# Shaping a minibinder against a DUF2769 domain-containing protein

The binder covers a mostly helical face of a DUF2769 domain-containing protein. This surface is rich in methionines, whose flexible, nonpolar side chains can mould around a partner, and lysines are scattered among them.

Target sequence: MGSVEKSKENLSKCICMKCPSYSFACKMKAMPKNVMSMMKGDISKVEHMEGLFCSFGISKCITEEKGCICGDCKVYKENNLTNSYYCLVENGK

Starting 86-residue minibinder: DAARRLFLFALIVNDEAISVKTLKTAFYETKELAKEFYKRDPKEEFKEAIEMADNLYQLAKKGASLKFLKERFKILIQMLDEIANQ

Predicted starting complex, target first:
Amino acid sequence: MGSVEKSKENLSKCICMKCPSYSFACKMKAMPKNVMSMMKGDISKVEHMEGLFCSFGISKCITEEKGCICGDCKVYKENNLTNSYYCLVENGK
Amino acid sequence: DAARRLFLFALIVNDEAISVKTLKTAFYETKELAKEFYKRDPKEEFKEAIEMADNLYQLAKKGASLKFLKERFKILIQMLDEIANQ
């Protein structure tokens, strides 16, 4: 639960959409609501998004560990994160 | 892959610098997304979303105003959300 800022900058750097654990089915269900949230203009006030999980918390859809690419993420590196699977475990593991 | 591209477009949709060309691309990607929804869950309402996305793509090609296209994009995305989560 993080110190990672809820910002357009971090969303643009985020690679969660490329993660093997973020299934196509989950992306499809989340996509319209994620887009609507981003269109509101003040990302810092968005309660939850199915992306940037190191900031917004665990997914409501992802349930299985199928690989983790957090270590390759610029947001991860810039924020000195050390854990994996922020999408599945609060504050990662 | 249409979902990822729409995610990136949404980041800039309220940007004063956004172009009609960018929105035209977003309508194309929304059409493709709605077709993927229909494949996985063949609700007839997805056909309406596909048609709306295509019509807006054509209007963008014909020079519809940026303000109009931005408003219709928001309506189209809300329609998809409602269908996908009914």

At the outset, the binder's helix 1 lies across target M17, M31, V35 and M38, and the following loop reaches target M39. Helix 2 covers target F24 and M28, while helix 4 rests on target P32, V35, M36 and M39.

All structures and binding effects here are computed predictions, not experimental results. Each trial alters the template, meaning the best design so far, and is compared with it.

## Trial 1: A84I

Binder A84, on helix 4, only grazes target K29. With isoleucine here the modelled interface improves, and the variant becomes the template. I84 reaches target M28, K29 and P32, probably filling space that a methyl group leaves open. Nearby, binder N85 gains a hydrogen bond to the backbone of target K29, although helix 2 gives up some packing.

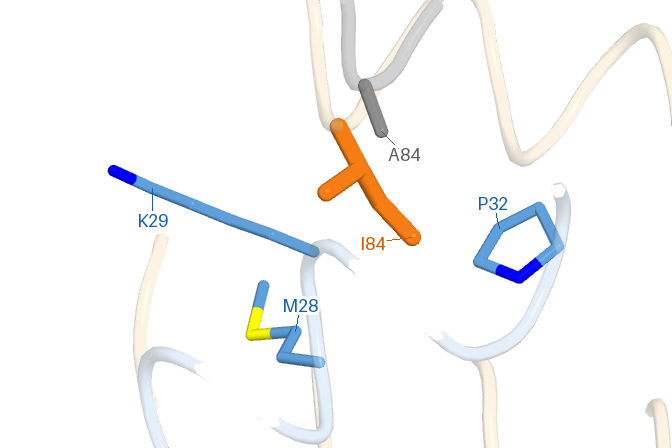
A84I beside target M28, K29 and P32, with the old side chain gray, the new one orange and target residues blue. These views use one predicted model apiece and draw its polar contacts as dashes; the text counts only contacts that most of the models share.

## Trial 2: L6K+R40M

In the template, L6 on helix 1 rests on target M31, and R40 on helix 2 lies against target F24. The pair of changes is predicted to be severely damaging, leaving no reliable placement for the binder. A charge beside nonpolar M31 is a plausible cause, but its effect cannot be separated from that of R40M.

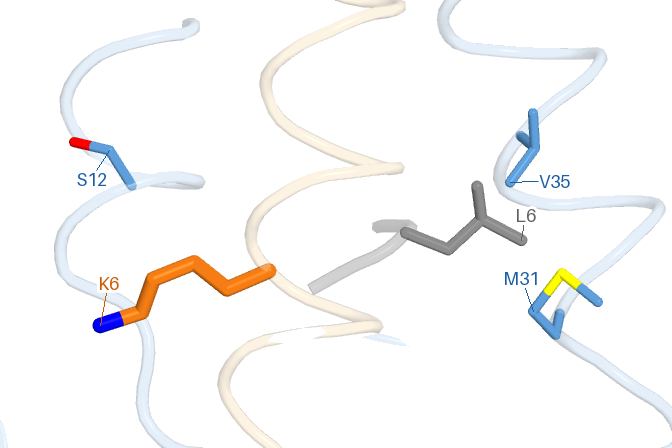
L6K overlaid on the template's pose, with target S12, M31 and V35.

## Trial 3: D15L+F73E+L80I

Binder F73 sits against target M39, while D15 just brushes target K8 and L80 skims target M31 and P32. The modelled interface deteriorates sharply, and the binder's position becomes uncertain. F73E is the natural suspect, since it offers methionine a carboxylate in place of an aromatic ring, though either companion could contribute.

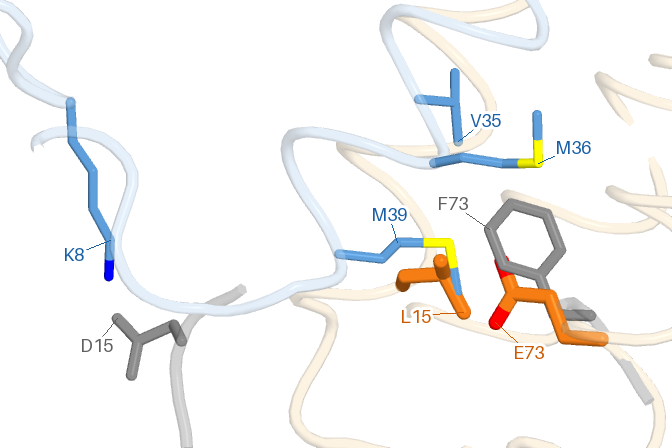
F73E and D15L overlaid on the template's pose, with target K8, V35, M36 and M39.

## Trial 4: A10S+V13E+F37W

All three original residues make nonpolar contacts: A10 with target V35 and M38, V13 with target M39, and F37 with target F24, M28 and M31. The predicted effect is strongly negative. No dependable complex emerges, so the trouble could be added polarity at 10, charge at 13, bulk at 37 or a mixture.

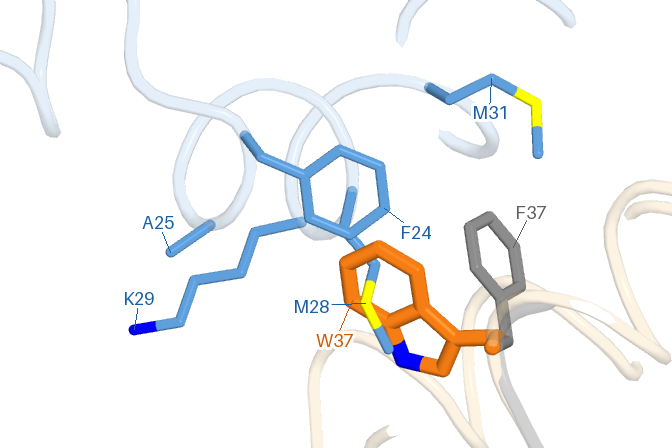
F37W overlaid on the template's pose, with target F24, M28 and M31.

## Trial 5: R40G

This change removes the binder side chain that leans on target F24. It is predicted to be highly damaging, and the binder no longer docks convincingly. Glycine leaves nothing to cover the ring and also favors helix fraying, either of which could explain the result.

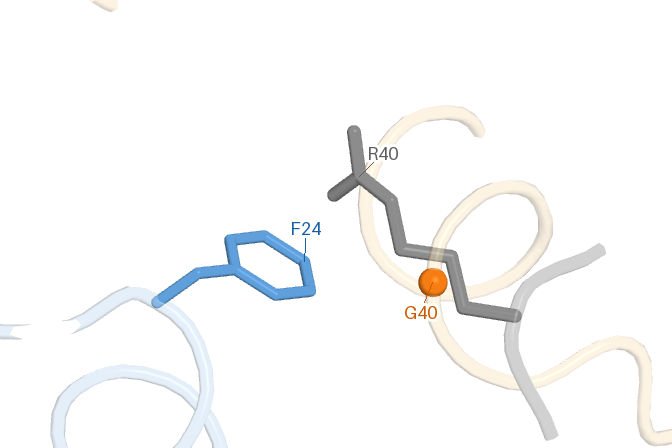
R40G next to target F24.

## Trial 6: N14H

Binder N14, in the loop after helix 1, touches target M38 in the current template. With histidine, the modelled interface deteriorates greatly, and no new contacts can be trusted. The ring may be too large for this spot, or unable to reproduce asparagine's hydrogen-bonding geometry.

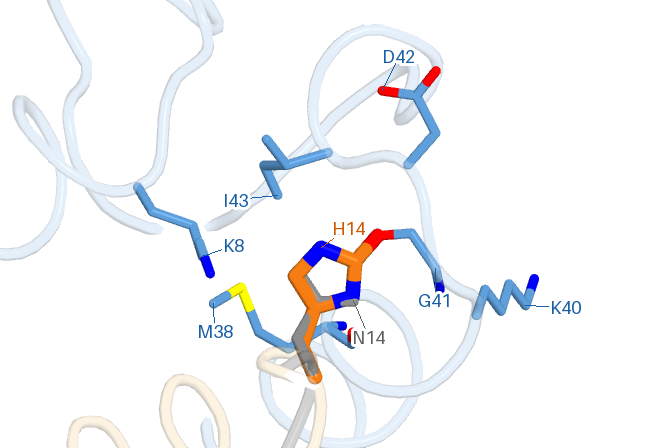
N14H among target K8, M38, K40, G41, D42 and I43.

## Trial 7: D15G+D81A

Binder D15 has only a glancing contact with target K8, whereas D81 lies against target P32 and M36 and forms a salt bridge with target K33. Losing both aspartates has a strongly negative predicted effect, with no well-defined binding mode. The missing salt bridge is an attractive explanation, but glycine could also loosen the loop.

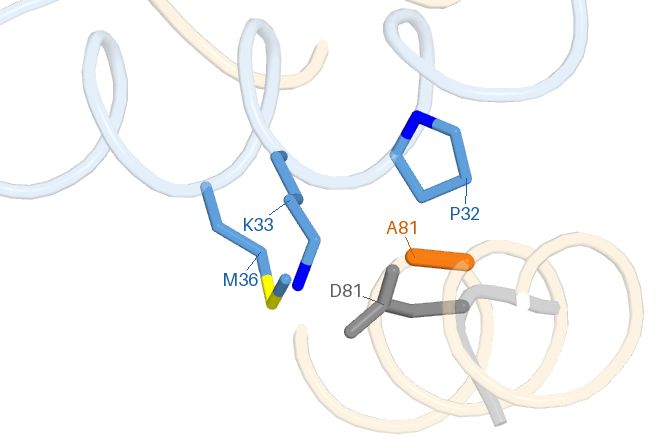
D81A overlaid on the template's pose, with target P32, K33 and M36.

## Trial 8: L6G

Here binder L6, which contacts target M31, changes alone. The modelled interface deteriorates severely, to the point that the binder cannot be placed with confidence. Glycine may weaken helix 1, but together with the earlier lysine variant this suggests that position 6 needs a nonpolar side chain.

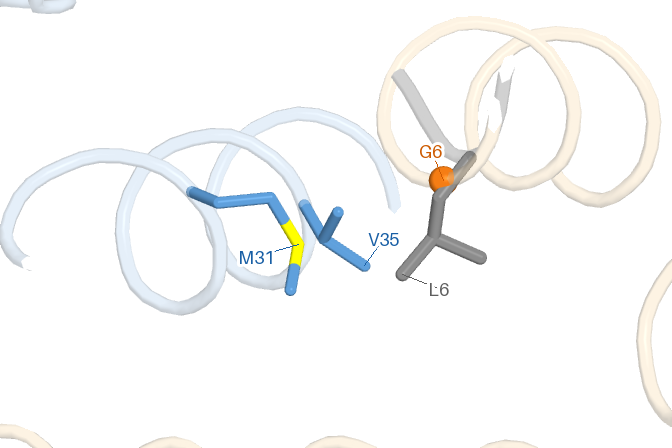
L6G facing target M31 and V35.

## Trial 9: F7Y+R40H

The template still carries only A84I, with F7 against target N34 and M38, and R40 against target F24. These two changes are predicted to be highly advantageous, and both are carried forward.

Y7 keeps the old contacts, adds target M17, M31 and V35, and hydrogen-bonds to target N34. Tyrosine suits such a site, offering a ring to the methionines and a hydroxyl to a polar neighbor. H40 retains target F24 and also reaches M28, so arginine itself appears dispensable when another side chain covers that ring. How the benefit divides between the changes is unknown.

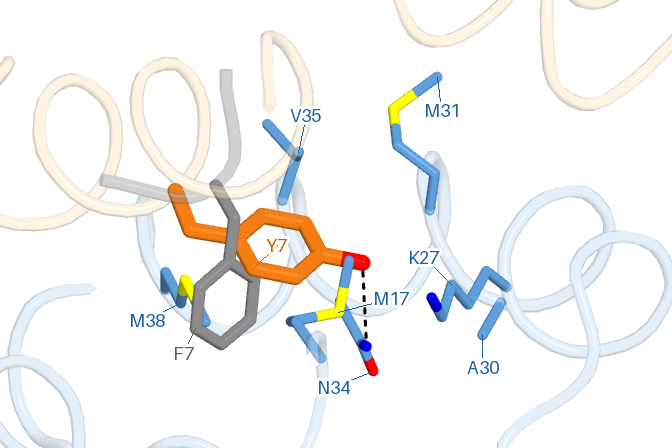
F7Y surrounded by target M17, M31, N34, V35 and M38.

## Trial 10: L8F+I84F

Binder L8 now touches target S12, and I84 nestles against target M28, K29 and P32. Phenylalanine at both sites is predicted to be very damaging and yields no credible docked structure. Position 84 may have room for isoleucine but not a rigid ring, although crowding at position 8 is also possible.

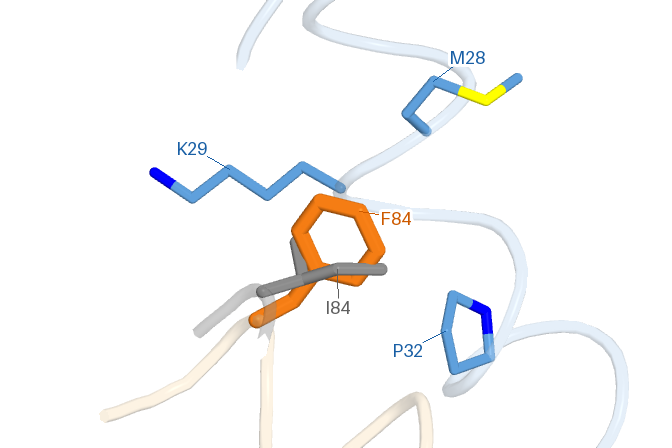
I84F beside target M28, K29 and P32.

## Trial 11: A3F+A34T

Binder A3 scarcely reaches target M17, and A34 on helix 2 has no lasting contact with the target. The predicted effect is positive, so both changes enter the template. F3 spreads across target M17, F24, K27, M28 and M31, and neighboring R4 gains a hydrogen bond to the backbone of target C14. T34 stays out of the interface. The new aromatic packing is therefore a plausible explanation, though neither change is tested alone.

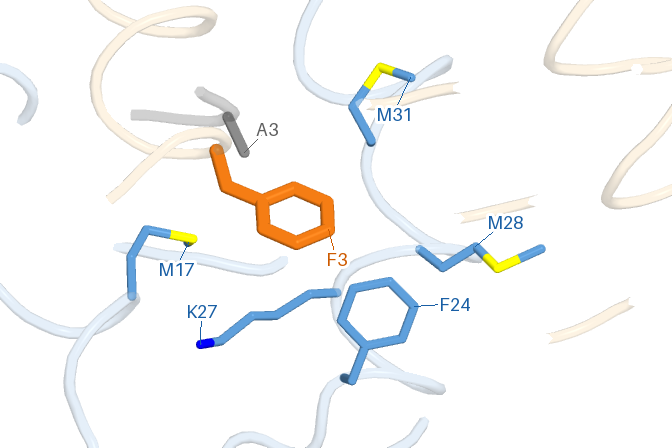
A3F among target M17, F24, K27, M28 and M31.

## Trial 12: I12S

Although binder I12 belongs to helix 1, it does not consistently meet the target. Serine is predicted to be tolerated, without a gain that would replace the template. It makes no steady contact either, which probably explains the indifference.

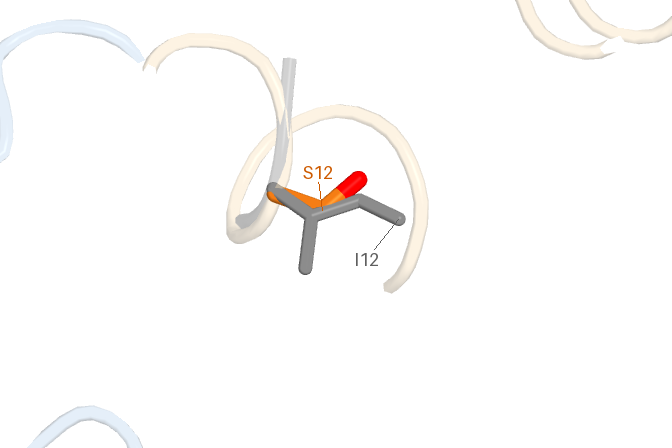
I12S, with no target residue near enough to draw.

## Trial 13: T30L

Binder T30, on helix 2, also lacks a regular partner on the target. Leucine leaves the modelled interface about as good as before, and the template stays. L30 remains out of contact, while helix 4 gains packing on target M31 and M36 and loses some on K29, shifts that may offset each other.

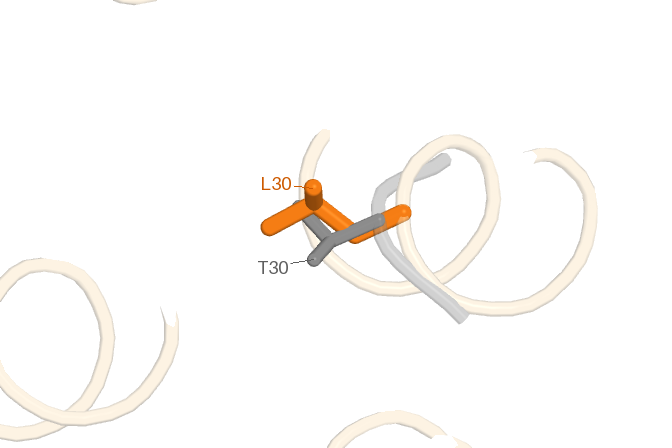
T30L, with no target residue within drawing range.

## Trial 14: R4N+I18V+L23R

Binder R4 hydrogen-bonds to the backbone of target S12 and C14 and lies along M17; binder I18 and L23 are off the interface. The predicted effect is neutral, and the changes are not kept. N4 merely brushes target C14 and M17, and the other two positions remain uninvolved. Arginine's hydrogen bonds seem to add little, perhaps because water can replace them.

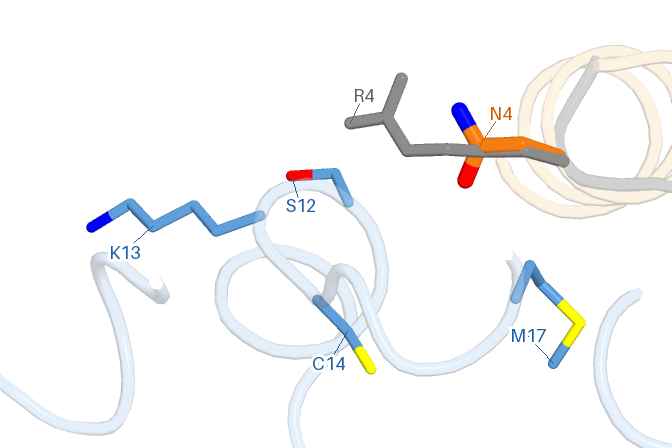
R4N near target S12, K13, C14 and M17.

## Trial 15: R4N+V13I

The same replacement of backbone-bonded R4 comes with a change at binder V13, which touches target M39. The combination is predicted to be tolerated, leaving the template as it is. N4 rests on target M17 and I13 maintains the M39 contact, so the loop apparently accepts a slightly larger nonpolar residue.

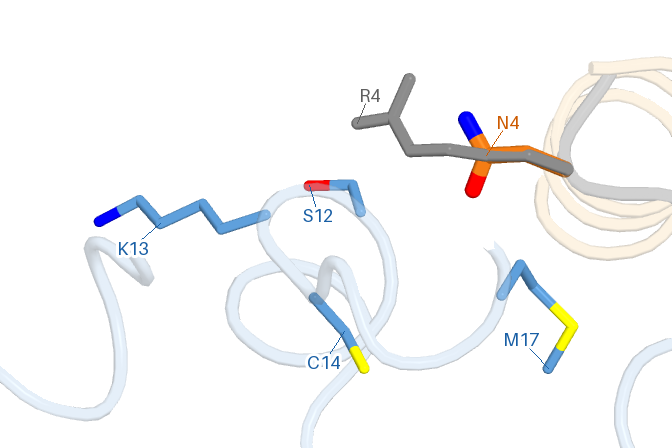
R4N alongside target S12, K13, C14 and M17.

## Trial 16: R4N+E51K

R4, with its bonds to target S12 and C14, now changes together with binder E51, a helix 3 residue outside the interface. The modelled interface neither improves nor deteriorates appreciably, and neither change is retained. N4 only skims target C14 and M17. K51 finds no partner on the target, which may be why reversing its charge matters so little.

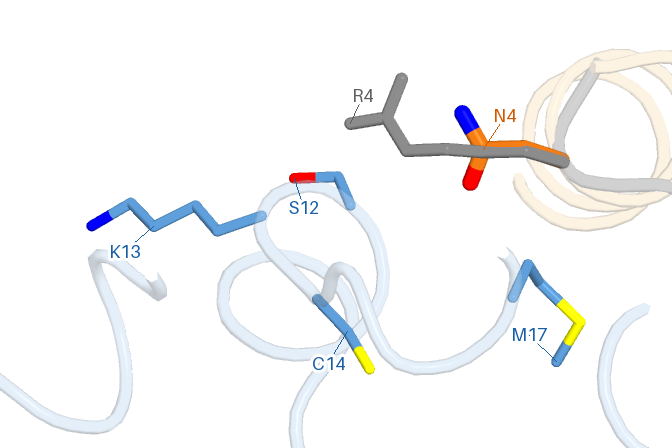
R4N with target S12, K13, C14 and M17.

## Trial 17: R4N+L6V+V20L

Besides R4, this trial alters binder L6, which sits on target M31 and V35, and V20, which has no stable target contact. The predicted effect is negligible, so the template stands. N4 meets target M17, L20 stays clear, and V6 just reaches target V35. Unlike glycine or lysine, valine preserves a compact nonpolar side chain. Target M31 is also covered by binder F3 and a regained L33 contact, which may compensate.

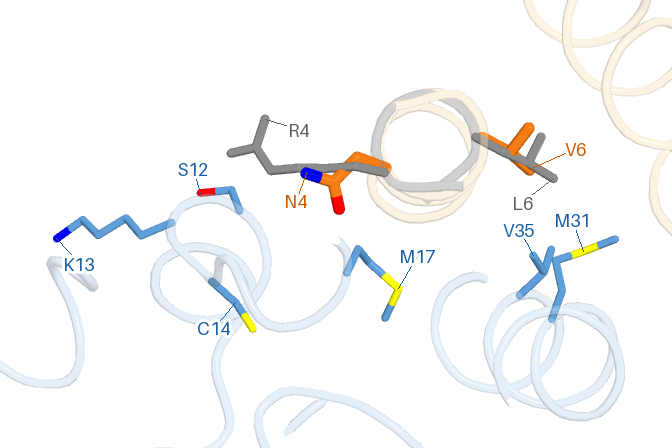
R4N and L6V with target S12, C14, M17, M31 and V35.

## Trial 18: V13I+E82K

Binder V13 contacts target M39, while E82 on helix 4 does not engage the target. These changes are predicted to be tolerated but bring no advantage, and they are left behind. I13 touches the same methionine and K82 stays unengaged, consistent with the unchanged outcome.

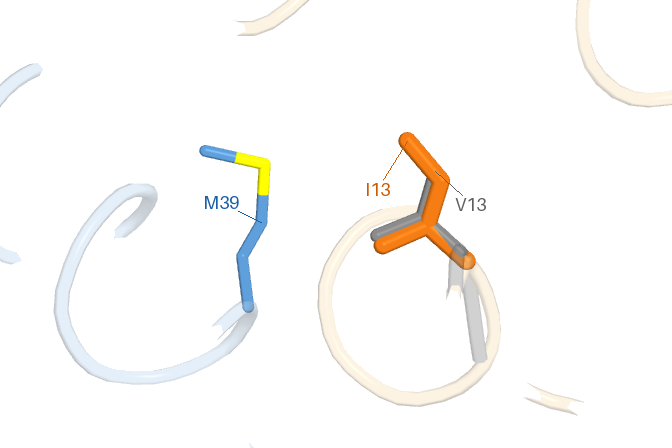
V13I next to target M39.

## Trial 19: R4N+F27L+T30L

Of these binder residues, only R4 has steady target contacts, with S12, C14 and M17; F27 and T30 lie on helix 2. The modelled interface improves, and all three changes are kept.

N4 now hydrogen-bonds to the backbone of target L11 while touching M17. L30 grazes target M31, and L27 remains off the interface. Elsewhere, binder D1 picks up target M17 and K18, and Y7 trades target M38 for M49. Since R4N and T30L bring no gain in earlier trials, F27L or the combination may subtly reseat the helices, but the contacts do not settle the cause.

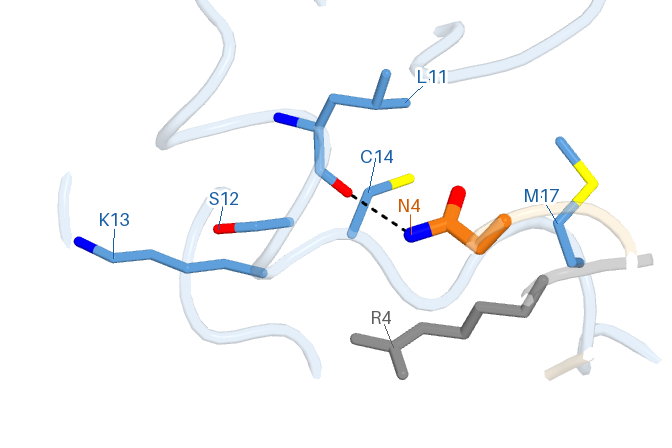
R4N beside target L11, S12, K13, C14 and M17.

## The resulting design: A3F+R4N+F7Y+F27L+T30L+A34T+R40H+A84I

Trial 19 gives the best design overall, with a confidently modelled interface that improves greatly on the start.

Final sequence: DAFNRLYLFALIVNDEAISVKTLKTALYELKELTKEFYKHDPKEEFKEAIEMADNLYQLAKKGASLKFLKERFKILIQMLDEIINQ

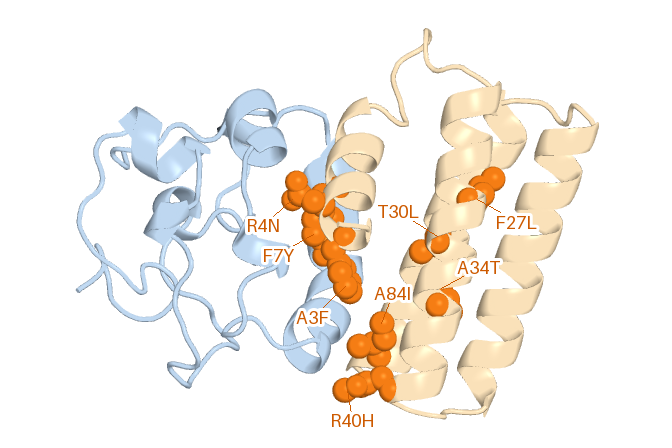
The whole final complex, with the target pale blue, the binder pale orange and side chains that differ from the start as orange spheres.

## What this target wants from a binder

The predictions favor broad nonpolar coverage of the target's methionines. On binder helix 1, that means an aromatic ring at 3 between target M17, F24, M28 and M31, and a tyrosine at 7 that combines packing with a hydrogen bond to target N34. They are supported by an aliphatic residue at 6, alanine at 10 and, in the loop, valine or isoleucine at 13.

On helix 2, the favored designs keep F37 and a side chain such as histidine at 40 over target F24 and M28. On helix 4, F73 and I77 together cover target P32, V35 and M39, and isoleucine is preferred to alanine at 84. Polar contacts border this patch: binder N14 and N85 bond to the target backbone, and D81 pairs with target K33. Binder position 4 accepts arginine or asparagine, and positions off the interface, such as 12, 51 and 82, are permissive.

The predictions argue most directly against glycine at binder positions 6 or 40 and histidine at 14. Charges facing the methionines at 6, 13 or 73, larger rings at 8, 37 or 84, and loss of D81 also look unfavorable, though that evidence comes only from combined changes.